# Fitting a nanobody to the aromatic face of a NusG-like domain

This site on a NusG-like N-terminal domain-containing protein from Alphaproteobacteria poses a mixed chemical problem. Aromatic and aliphatic side chains, spread over strands and loops, lie among polar groups and exposed backbone. A binder has to cover the greasy surface without leaving those polar atoms unpaired.

Target sequence: MVVSSDTSKWYVVHCHSGFEKKVADAIMDEAKKVELEDFINEVSVPTQAVVEVRRGVRVNSEKKFFPGYVLVKMVMNDDTWHLVRDIPKVSNF

Starting nanobody (VHH): EVQLVESGGGLVQPGGSLRLSCAASGYTFSRILLGWYRQAPGKGREFVAAIGPGGGPTYADSVKGRFTISRDNSKNTVYLQMNSLRAEDTAVYYCAALPVDLPSSLYWGQGTQVTVSS

Computed backbone of the complex, before any changes:
Amino acid sequence: MVVSSDTSKWYVVHCHSGFEKKVADAIMDEAKKVELEDFINEVSVPTQAVVEVRRGVRVNSEKKFFPGYVLVKMVMNDDTWHLVRDIPKVSNF
Amino acid sequence: EVQLVESGGGLVQPGGSLRLSCAASGYTFSRILLGWYRQAPGKGREFVAAIGPGGGPTYADSVKGRFTISRDNSKNTVYLQMNSLRAEDTAVYYCAALPVDLPSSLYWGQGTQVTVSS
């Protein structure tokens, strides 16, 4: 718990364009399943908030800003590395 | 603060080539996710290409096979090699930067004009 906070760093995950949210969700879901959630602190899909008009109503939405990339704050070790690398649609880590 | 300066734009004939450069400063270059966007008159800003600290470029479908993004960490510079240029590539091209350690902090350059015309 405390160790993960002191040694966590941000890493770049390259994935198939269009799968960023699915990859981000899968990283967090798998971390819970294998009890690595203390070592995987945060997952971020780079987006920019955009106001759209749909059916005459203003709607806040998010547009993916760097397609193909997901950012992960985590402790790097063999277990977390394999967890992320083995997520479907991850190309490089 | 990240500062981004684009260069290399200009006027070129269809089928020609240009190489854009973007010099980055104010942050550890090896920790920046870099990209190129473009905006044609009357249109929204459109993704062109991105490249991470370890490589692994991503391209928009409209430029795959014609454009190559690259980075030179010794010069703190990202490049966009544009080949087989078409009239529809005419736009202001913007460099964009996302410091990996500040994933909500997006920075933009002021842009460089690319015009593809006979």
């Amino acid at each position: 718990m405390v160790v993960s906070s002191d040694t966590s760093k941000w890493y770049v995950v390259h994935c198939h364009s269009g799968f960023e949210k699915k990859v981000a969700d899968a990283i967090m879901d798998e971390a819970k399943k294998v009890e690595l959630e203390d070592f995987i602190n945060e997952v971020s899909v780079p987006t920019q908030a955009v106001v759209e008009v749909r059916r005459g109503v203003r709607v806040n939405s998010e547009k993916k800003f760097f397609p193909g990339y997901v950012l992960v704050k985590m402790v790097m070790n063999d277990d977390t590395w394999h967890l992320v690398r083995d997520i479907p649609k991850v190309s490089n880590f | 603060e990240v500062q981004l300066v684009e260069s290399g734009g200009g006027l070129v004939q269809p089928g020609g080539s240009l190489r854009l450069s973007c010099a980055a400063s104010g942050y550890t270059f090896s920790r920046i996710l870099l990209g190129w966007y473009r905006q044609a008159p009357g249109k929204g800003r459109e993704f062109v290409a991105a490249i991470g600290p370890g490589g692994g470029p991503t391209y928009a479908d409209s430029v795959k096979g014609r454009f190559t993004i690259s980075r030179d960490n010794s010069k703190n510079t990202v490049y966009l090699q544009m080949n087989s240029l078409r009239a529809e590539d005419t736009a202001v091209y913007y460099c964009a930067a996302l410091p990996v350690d500040l994933p909500s902090s997006l920075y933009w350059g002021q842009g460089t004009q690319v015009t593809v015309s006979s």

Residues are numbered sequentially along each chain, without an antibody numbering scheme, and all edits are in the binder. Every structure and effect on binding here is a computed estimate, and none has been measured.

## CDR2 and the target's Phe66–Tyr69 stretch

The starting design is the first running best. In the Ala50→Val/Ala97→Lys variant, predicted recognition of the target is far poorer. Binder Ala50 in CDR2 originally rests against target Phe66, which Ala97 in CDR3 only grazes. Larger side chains may crowd that ring, but the candidate yields no reliable complex to inspect.

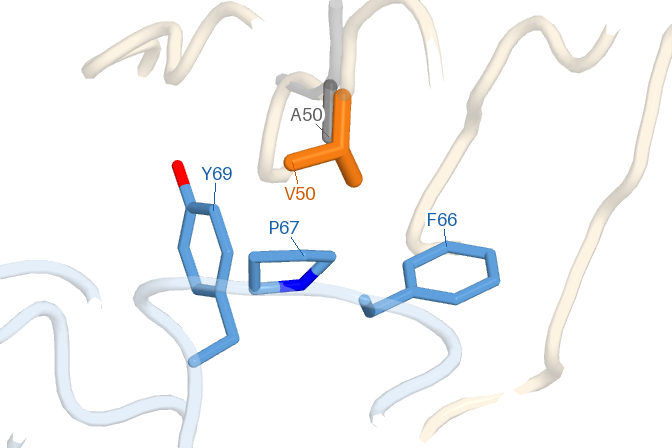
Ala50→Val near target Phe66, Pro67 and Tyr69, with the old side chain gray, the new one orange and target residues blue. Throughout, dashed lines are the polar contacts of just the one model drawn; a bond that most other predictions lack is treated as absent in the text.

The next change is Thr58→Val/Asp101→Pro, and the expected hold on the target is much looser. Binder Thr58 lies against target Pro67 and hydrogen-bonds to its backbone, while Asp101 in CDR3 just brushes target Trp10. Valine has threonine's shape without its hydroxyl, and proline restricts a loop's backbone. Either could matter, and the binding geometry is too uncertain to say which.

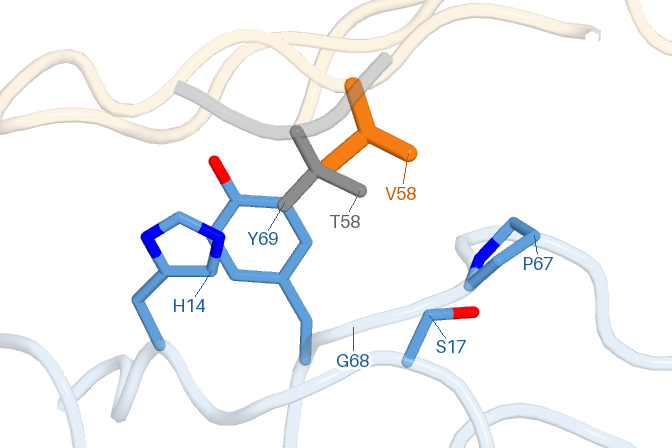
Thr58→Val near target His14, Ser17, Pro67, Gly68 and Tyr69.

The modeled complex suggests that Gly56→Thr/Pro57→Phe tightens binding. Binder Gly56 offers only backbone hydrogen bonds, to target His14 and Tyr69. Thr56 keeps the one to Tyr69, adds a side-chain bond to it, and nestles against target His14, Tyr69 and Asn92. Binder Pro57 hardly meets the target, whereas Phe57 makes backbone hydrogen bonds to both His14 and Tyr69. Replacing proline frees an amide hydrogen and relaxes the backbone, which may matter more than the new ring. Both edits enter the running best.

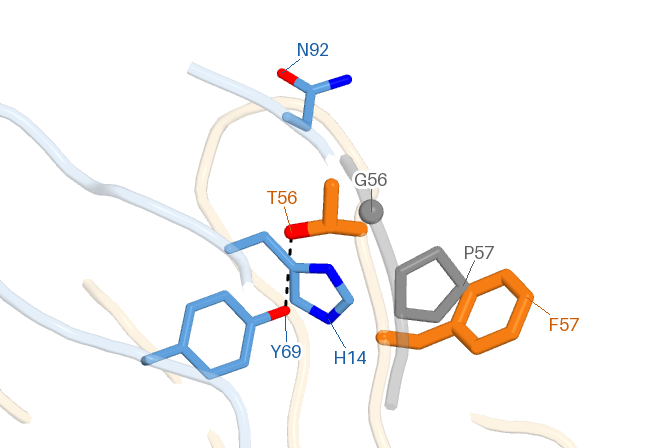
Gly56→Thr/Pro57→Phe beside target His14, Tyr69 and Asn92.

## CDR1, CDR3 and the target's hydrophobic surface

Leu34→Tyr/Thr56→Ile/Leu98→Trp is likely a large setback for binding. Binder Ile56 cannot supply threonine's side-chain bond to target Tyr69, and the neighboring Phe57 loses its backbone bonds. In CDR3, Trp98 retains leucine's contacts with target Pro46 and Phe66 and reaches Leu71, while position 34 in CDR1 stays peripheral. The extra hydrophobic surface apparently fails to offset the disturbed hydrogen bonding.

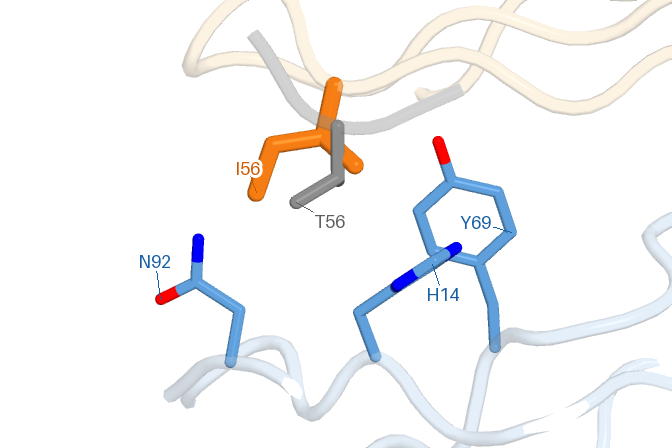
Thr56→Ile beside target His14, Tyr69 and Asn92.

When Leu33→Ile/Leu98→Lys/Leu106→Gln is introduced, predicted binding improves. Binder Ile33 in CDR1 keeps leucine's contacts with target Phe66 and Tyr69 and adds Val12. Lys98 adds target Phe65 to Pro46 and Phe66, plausibly through its hydrocarbon stem, and Gln106 stays against Phe65 as leucine does. The binder's framework Tyr37 also gains contact with target Phe66 and a hydrogen bond to Gln48. Credit cannot be divided among the edits, and all three carry forward.

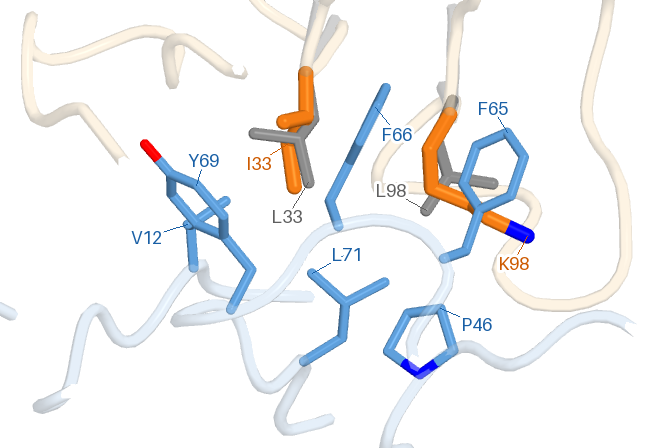
Leu98→Lys and Leu33→Ile among target Val12, Pro46, Phe65, Phe66, Tyr69 and Leu71.

## The rim at target Trp10 and His14

The Arg31→Ser/Leu34→Arg variant's predicted affinity sinks far below the running best. Binder Arg31 in CDR1 hydrogen-bonds to the backbone of target Trp10, whereas the much shorter serine makes no lasting contact. Arg34, like leucine, only skims target Phe66, so its charge may instead trouble the nanobody's own fold. A new bond from binder Tyr37 to the target's Lys64 backbone does not rescue the candidate.

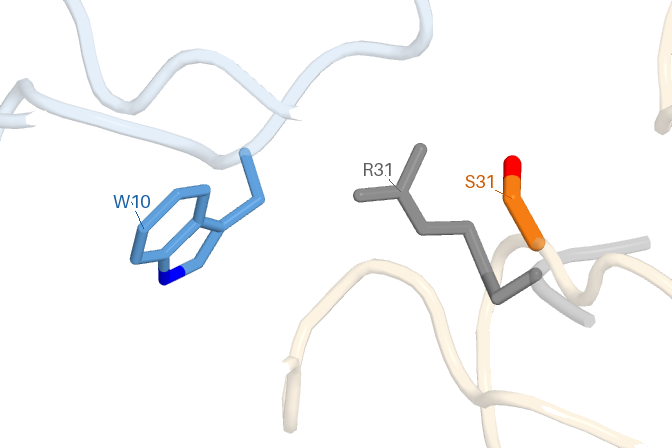
Arg31→Ser beside target Trp10.

In the Ile33→Leu/Thr56→Asp/Phe57→Thr variant, modeled recognition is poorer. Binder Leu33 gives up target Val12. Asp56 gains a hydrogen bond to target Asn92 but loses threonine's packing and side-chain bond with Tyr69, and Thr57 keeps its backbone bond only to target His14. The trade suggests that Tyr69 is the more valuable partner for this loop.

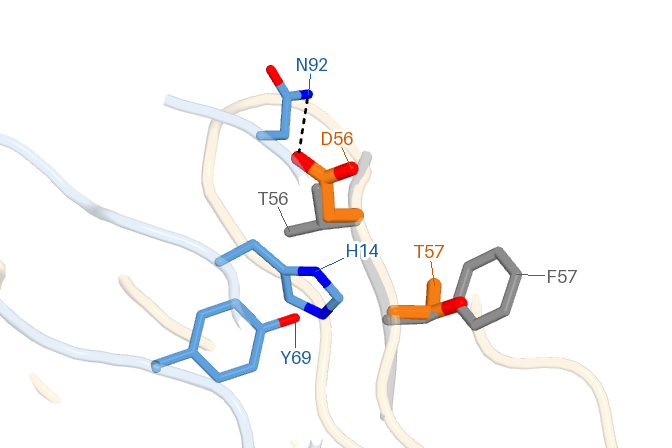
Thr56→Asp/Phe57→Thr beside target His14, Tyr69 and Asn92.

With Arg31→Tyr/Ala97→Ser, the predicted hold is looser. Binder Tyr31 is large and can donate a hydrogen bond, yet it finds no stable partner in place of the target's Trp10 backbone. Ser97 remains as marginal to target Phe65 and Phe66 as alanine. Losing arginine's flexible reach is a plausible cause, though not an isolated one.

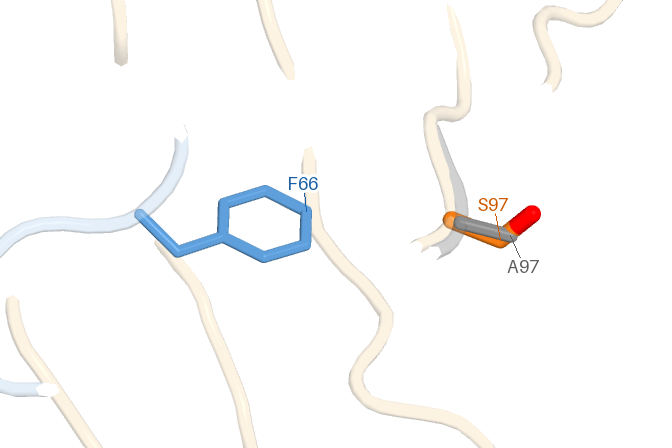
Ala97→Ser beside target Phe66.

Modeling suggests that Arg31→His/Thr58→Ile/Asp101→Ser greatly loosens binding. In the running best, binder Thr58 hydrogen-bonds to target His14 as well as the Pro67 backbone, and isoleucine has no hydroxyl for either. Histidine may also be too short to replace Arg31 at target Trp10, which Asp101 scarcely meets. These remain inferences, since no dependable arrangement of the complex emerges.

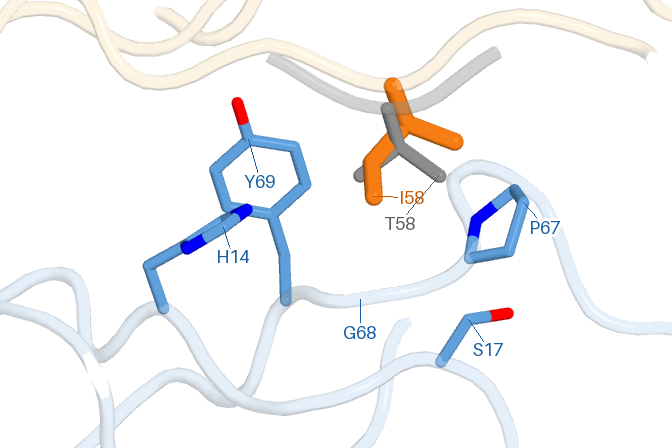
Thr58→Ile near target His14, Ser17, Pro67, Gly68 and Tyr69.

## Packing around target Val12, Phe66 and Tyr69

Ile51→Val/Lys98→Val is likely an improvement in binding. Binder position 51 only grazes target Tyr69 before and after, and Val98 meets the same target Pro46, Phe65 and Phe66 as lysine. The gains lie farther along CDR3, where Val100 reaches target Leu71 and Pro103 reaches Ser44 and Leu71. A compact, uncharged residue at 98 may let the loop settle closer on this nonpolar surface. Both edits join the running best.

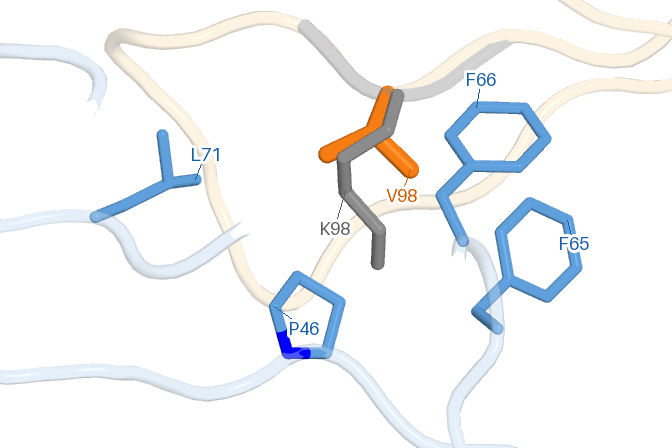
Lys98→Val among target Pro46, Phe65, Phe66 and Leu71.

Introducing Ile33→Val/Val98→Ile/Asp101→Ser weakens predicted binding. Binder positions 33 and 98 keep all their partners, and Ser101 moves against target Trp10. Binder Val100, however, exchanges target Leu71 for Tyr11. This hints at a shift in CDR3, but the contacts do not clearly explain the decline.

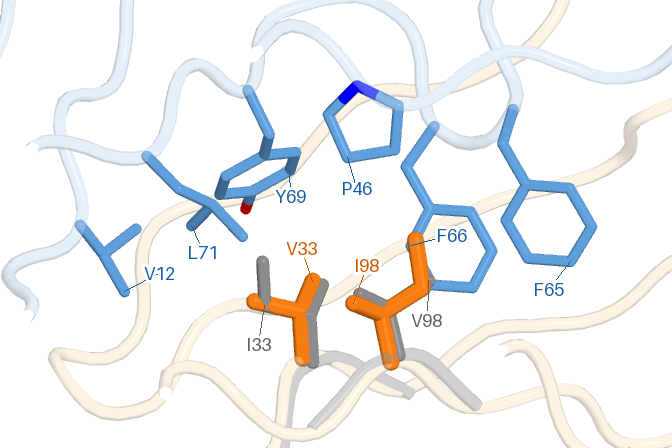
Val98→Ile and Ile33→Val among target Val12, Pro46, Phe65, Phe66, Tyr69 and Leu71.

The Ile33→Leu/Thr56→Gly variant's affinity probably falls below the running best. Binder Leu33 again misses target Val12, and Gly56 retains just a backbone bond to target Tyr69. Binder Gly52 and Phe57 lose their backbone bonds to that tyrosine, although Ala50 gains one. Threonine may therefore help position the surrounding loop as well as make its own contacts.

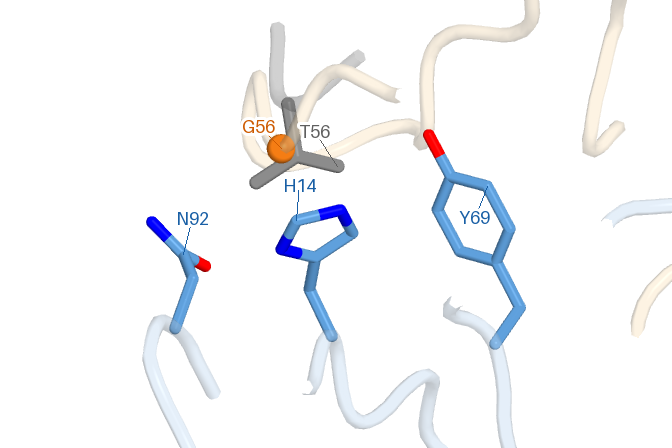
Thr56→Gly beside target His14, Tyr69 and Asn92.

For Ile33→Arg/Val100→Ile, computed recognition is far poorer. Binder Ile33 sits among target Val12, Phe66 and Tyr69, and Val100 among Trp10, Val12 and Leu71. The candidate cannot be placed on the target with any certainty. A long, charged side chain in the first cluster is the chemical suspect, though added bulk in the second may contribute.

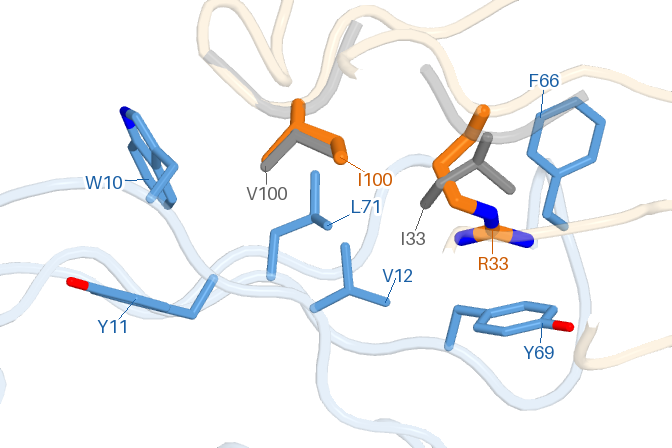
Ile33→Arg and Val100→Ile near target Trp10, Tyr11, Val12, Phe66, Tyr69 and Leu71.

Under Ile33→Leu/Gly52→Ala/Gln106→Pro, the expected hold is much looser. Binder Ala52 keeps glycine's backbone bond to target Tyr69 and adds packing there, but both Leu33 and Pro53 lose target Val12. Pro106 still meets target Phe65 yet lacks the bond that Gln106 makes to the target's Thr47 backbone in the running best. Binder Val100 also leaves target Leu71, so the losses span all three loops.

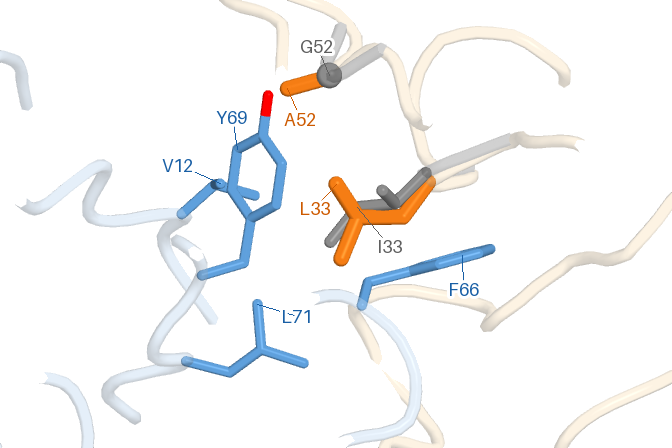
Ile33→Leu and Gly52→Ala near target Val12, Phe66, Tyr69 and Leu71.

The modeled complex indicates that Leu34→Tyr/Gly52→Leu loosens binding sharply. Binder Leu52 trades glycine's backbone bond for side-chain contact with target Val12 and Tyr69, and Ile33 loses those same partners. Binder Tyr34 stays peripheral, while Tyr37 loses its bond to target Gln48. A side chain at 52 seems to compete for space that its neighbors already use.

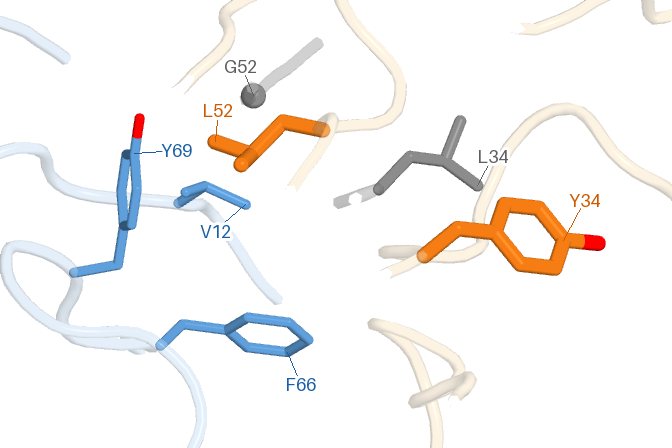
Gly52→Leu and Leu34→Tyr near target Val12, Phe66 and Tyr69.

Arg31→Ser/Ala50→Gly/Phe57→Tyr is predicted to be a major setback. Binder Tyr57 preserves the backbone bonds to target His14 and Tyr69, but Ser31 again forfeits the bond to target Trp10. Gly50 has no methyl to rest on target Phe66, and binder Tyr37 and Ala96 lose that ring too. New contacts at the edges apparently cannot repay this thinner central packing.

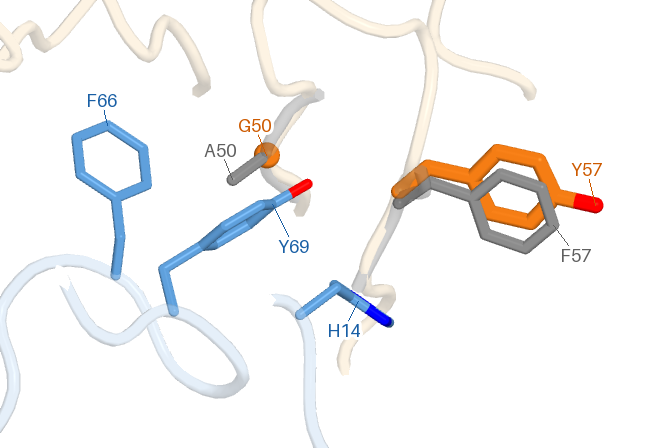
Phe57→Tyr and Ala50→Gly near target His14, Phe66 and Tyr69.

## The whole interface

The best design overall is the Ile51→Val/Lys98→Val candidate, which differs from the start by Leu33→Ile/Ile51→Val/Gly56→Thr/Pro57→Phe/Leu98→Val/Leu106→Gln. Its predicted binding is far better than the start's, and its interface is modeled with confidence.

Final sequence: EVQLVESGGGLVQPGGSLRLSCAASGYTFSRIILGWYRQAPGKGREFVAAVGPGGTFTYADSVKGRFTISRDNSKNTVYLQMNSLRAEDTAVYYCAAVPVDLPSSQYWGQGTQVTVSS

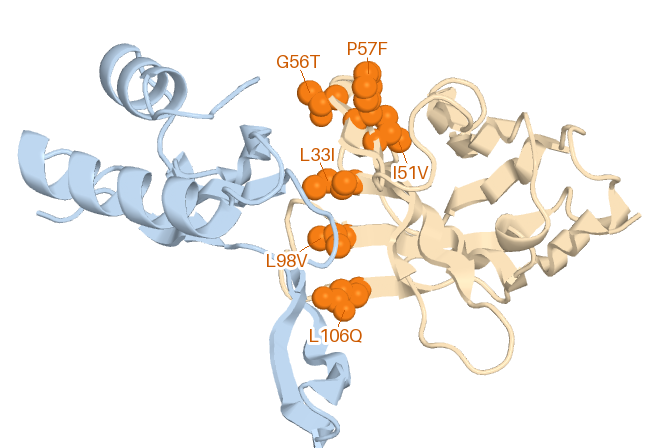
The final complex, with the target pale blue, the binder pale orange and side chains that differ from the start as orange spheres.

The predictions favor close, mostly nonpolar cover for target Phe65, Phe66 and Pro67, supplied by binder Tyr37, Phe47, Ala50, Ala96, Val98 and Trp108. Binder Ile33 bridges target Val12, Phe66 and Tyr69, while the compact Val100 and Pro103 cover target Trp10 and Leu71.

Around this core, they favor well-placed hydrogen bonds. Target His14, Pro67 and Tyr69 are served by a CDR2 with glycine at 52, small hydroxyl-bearing threonines at 56 and 58, and an available backbone at 57. Binder Arg31 and Gln106 reach the target's backbone at Trp10 and Thr47.

The changes to avoid appear to be added bulk at binder positions 50 and 52, a missing methyl at 50, charge at 33, large polar residues at 34, and loss of Arg31 or either threonine hydroxyl. Because every candidate combines edits, these preferences are inferred from patterns and remain unproven for any single position.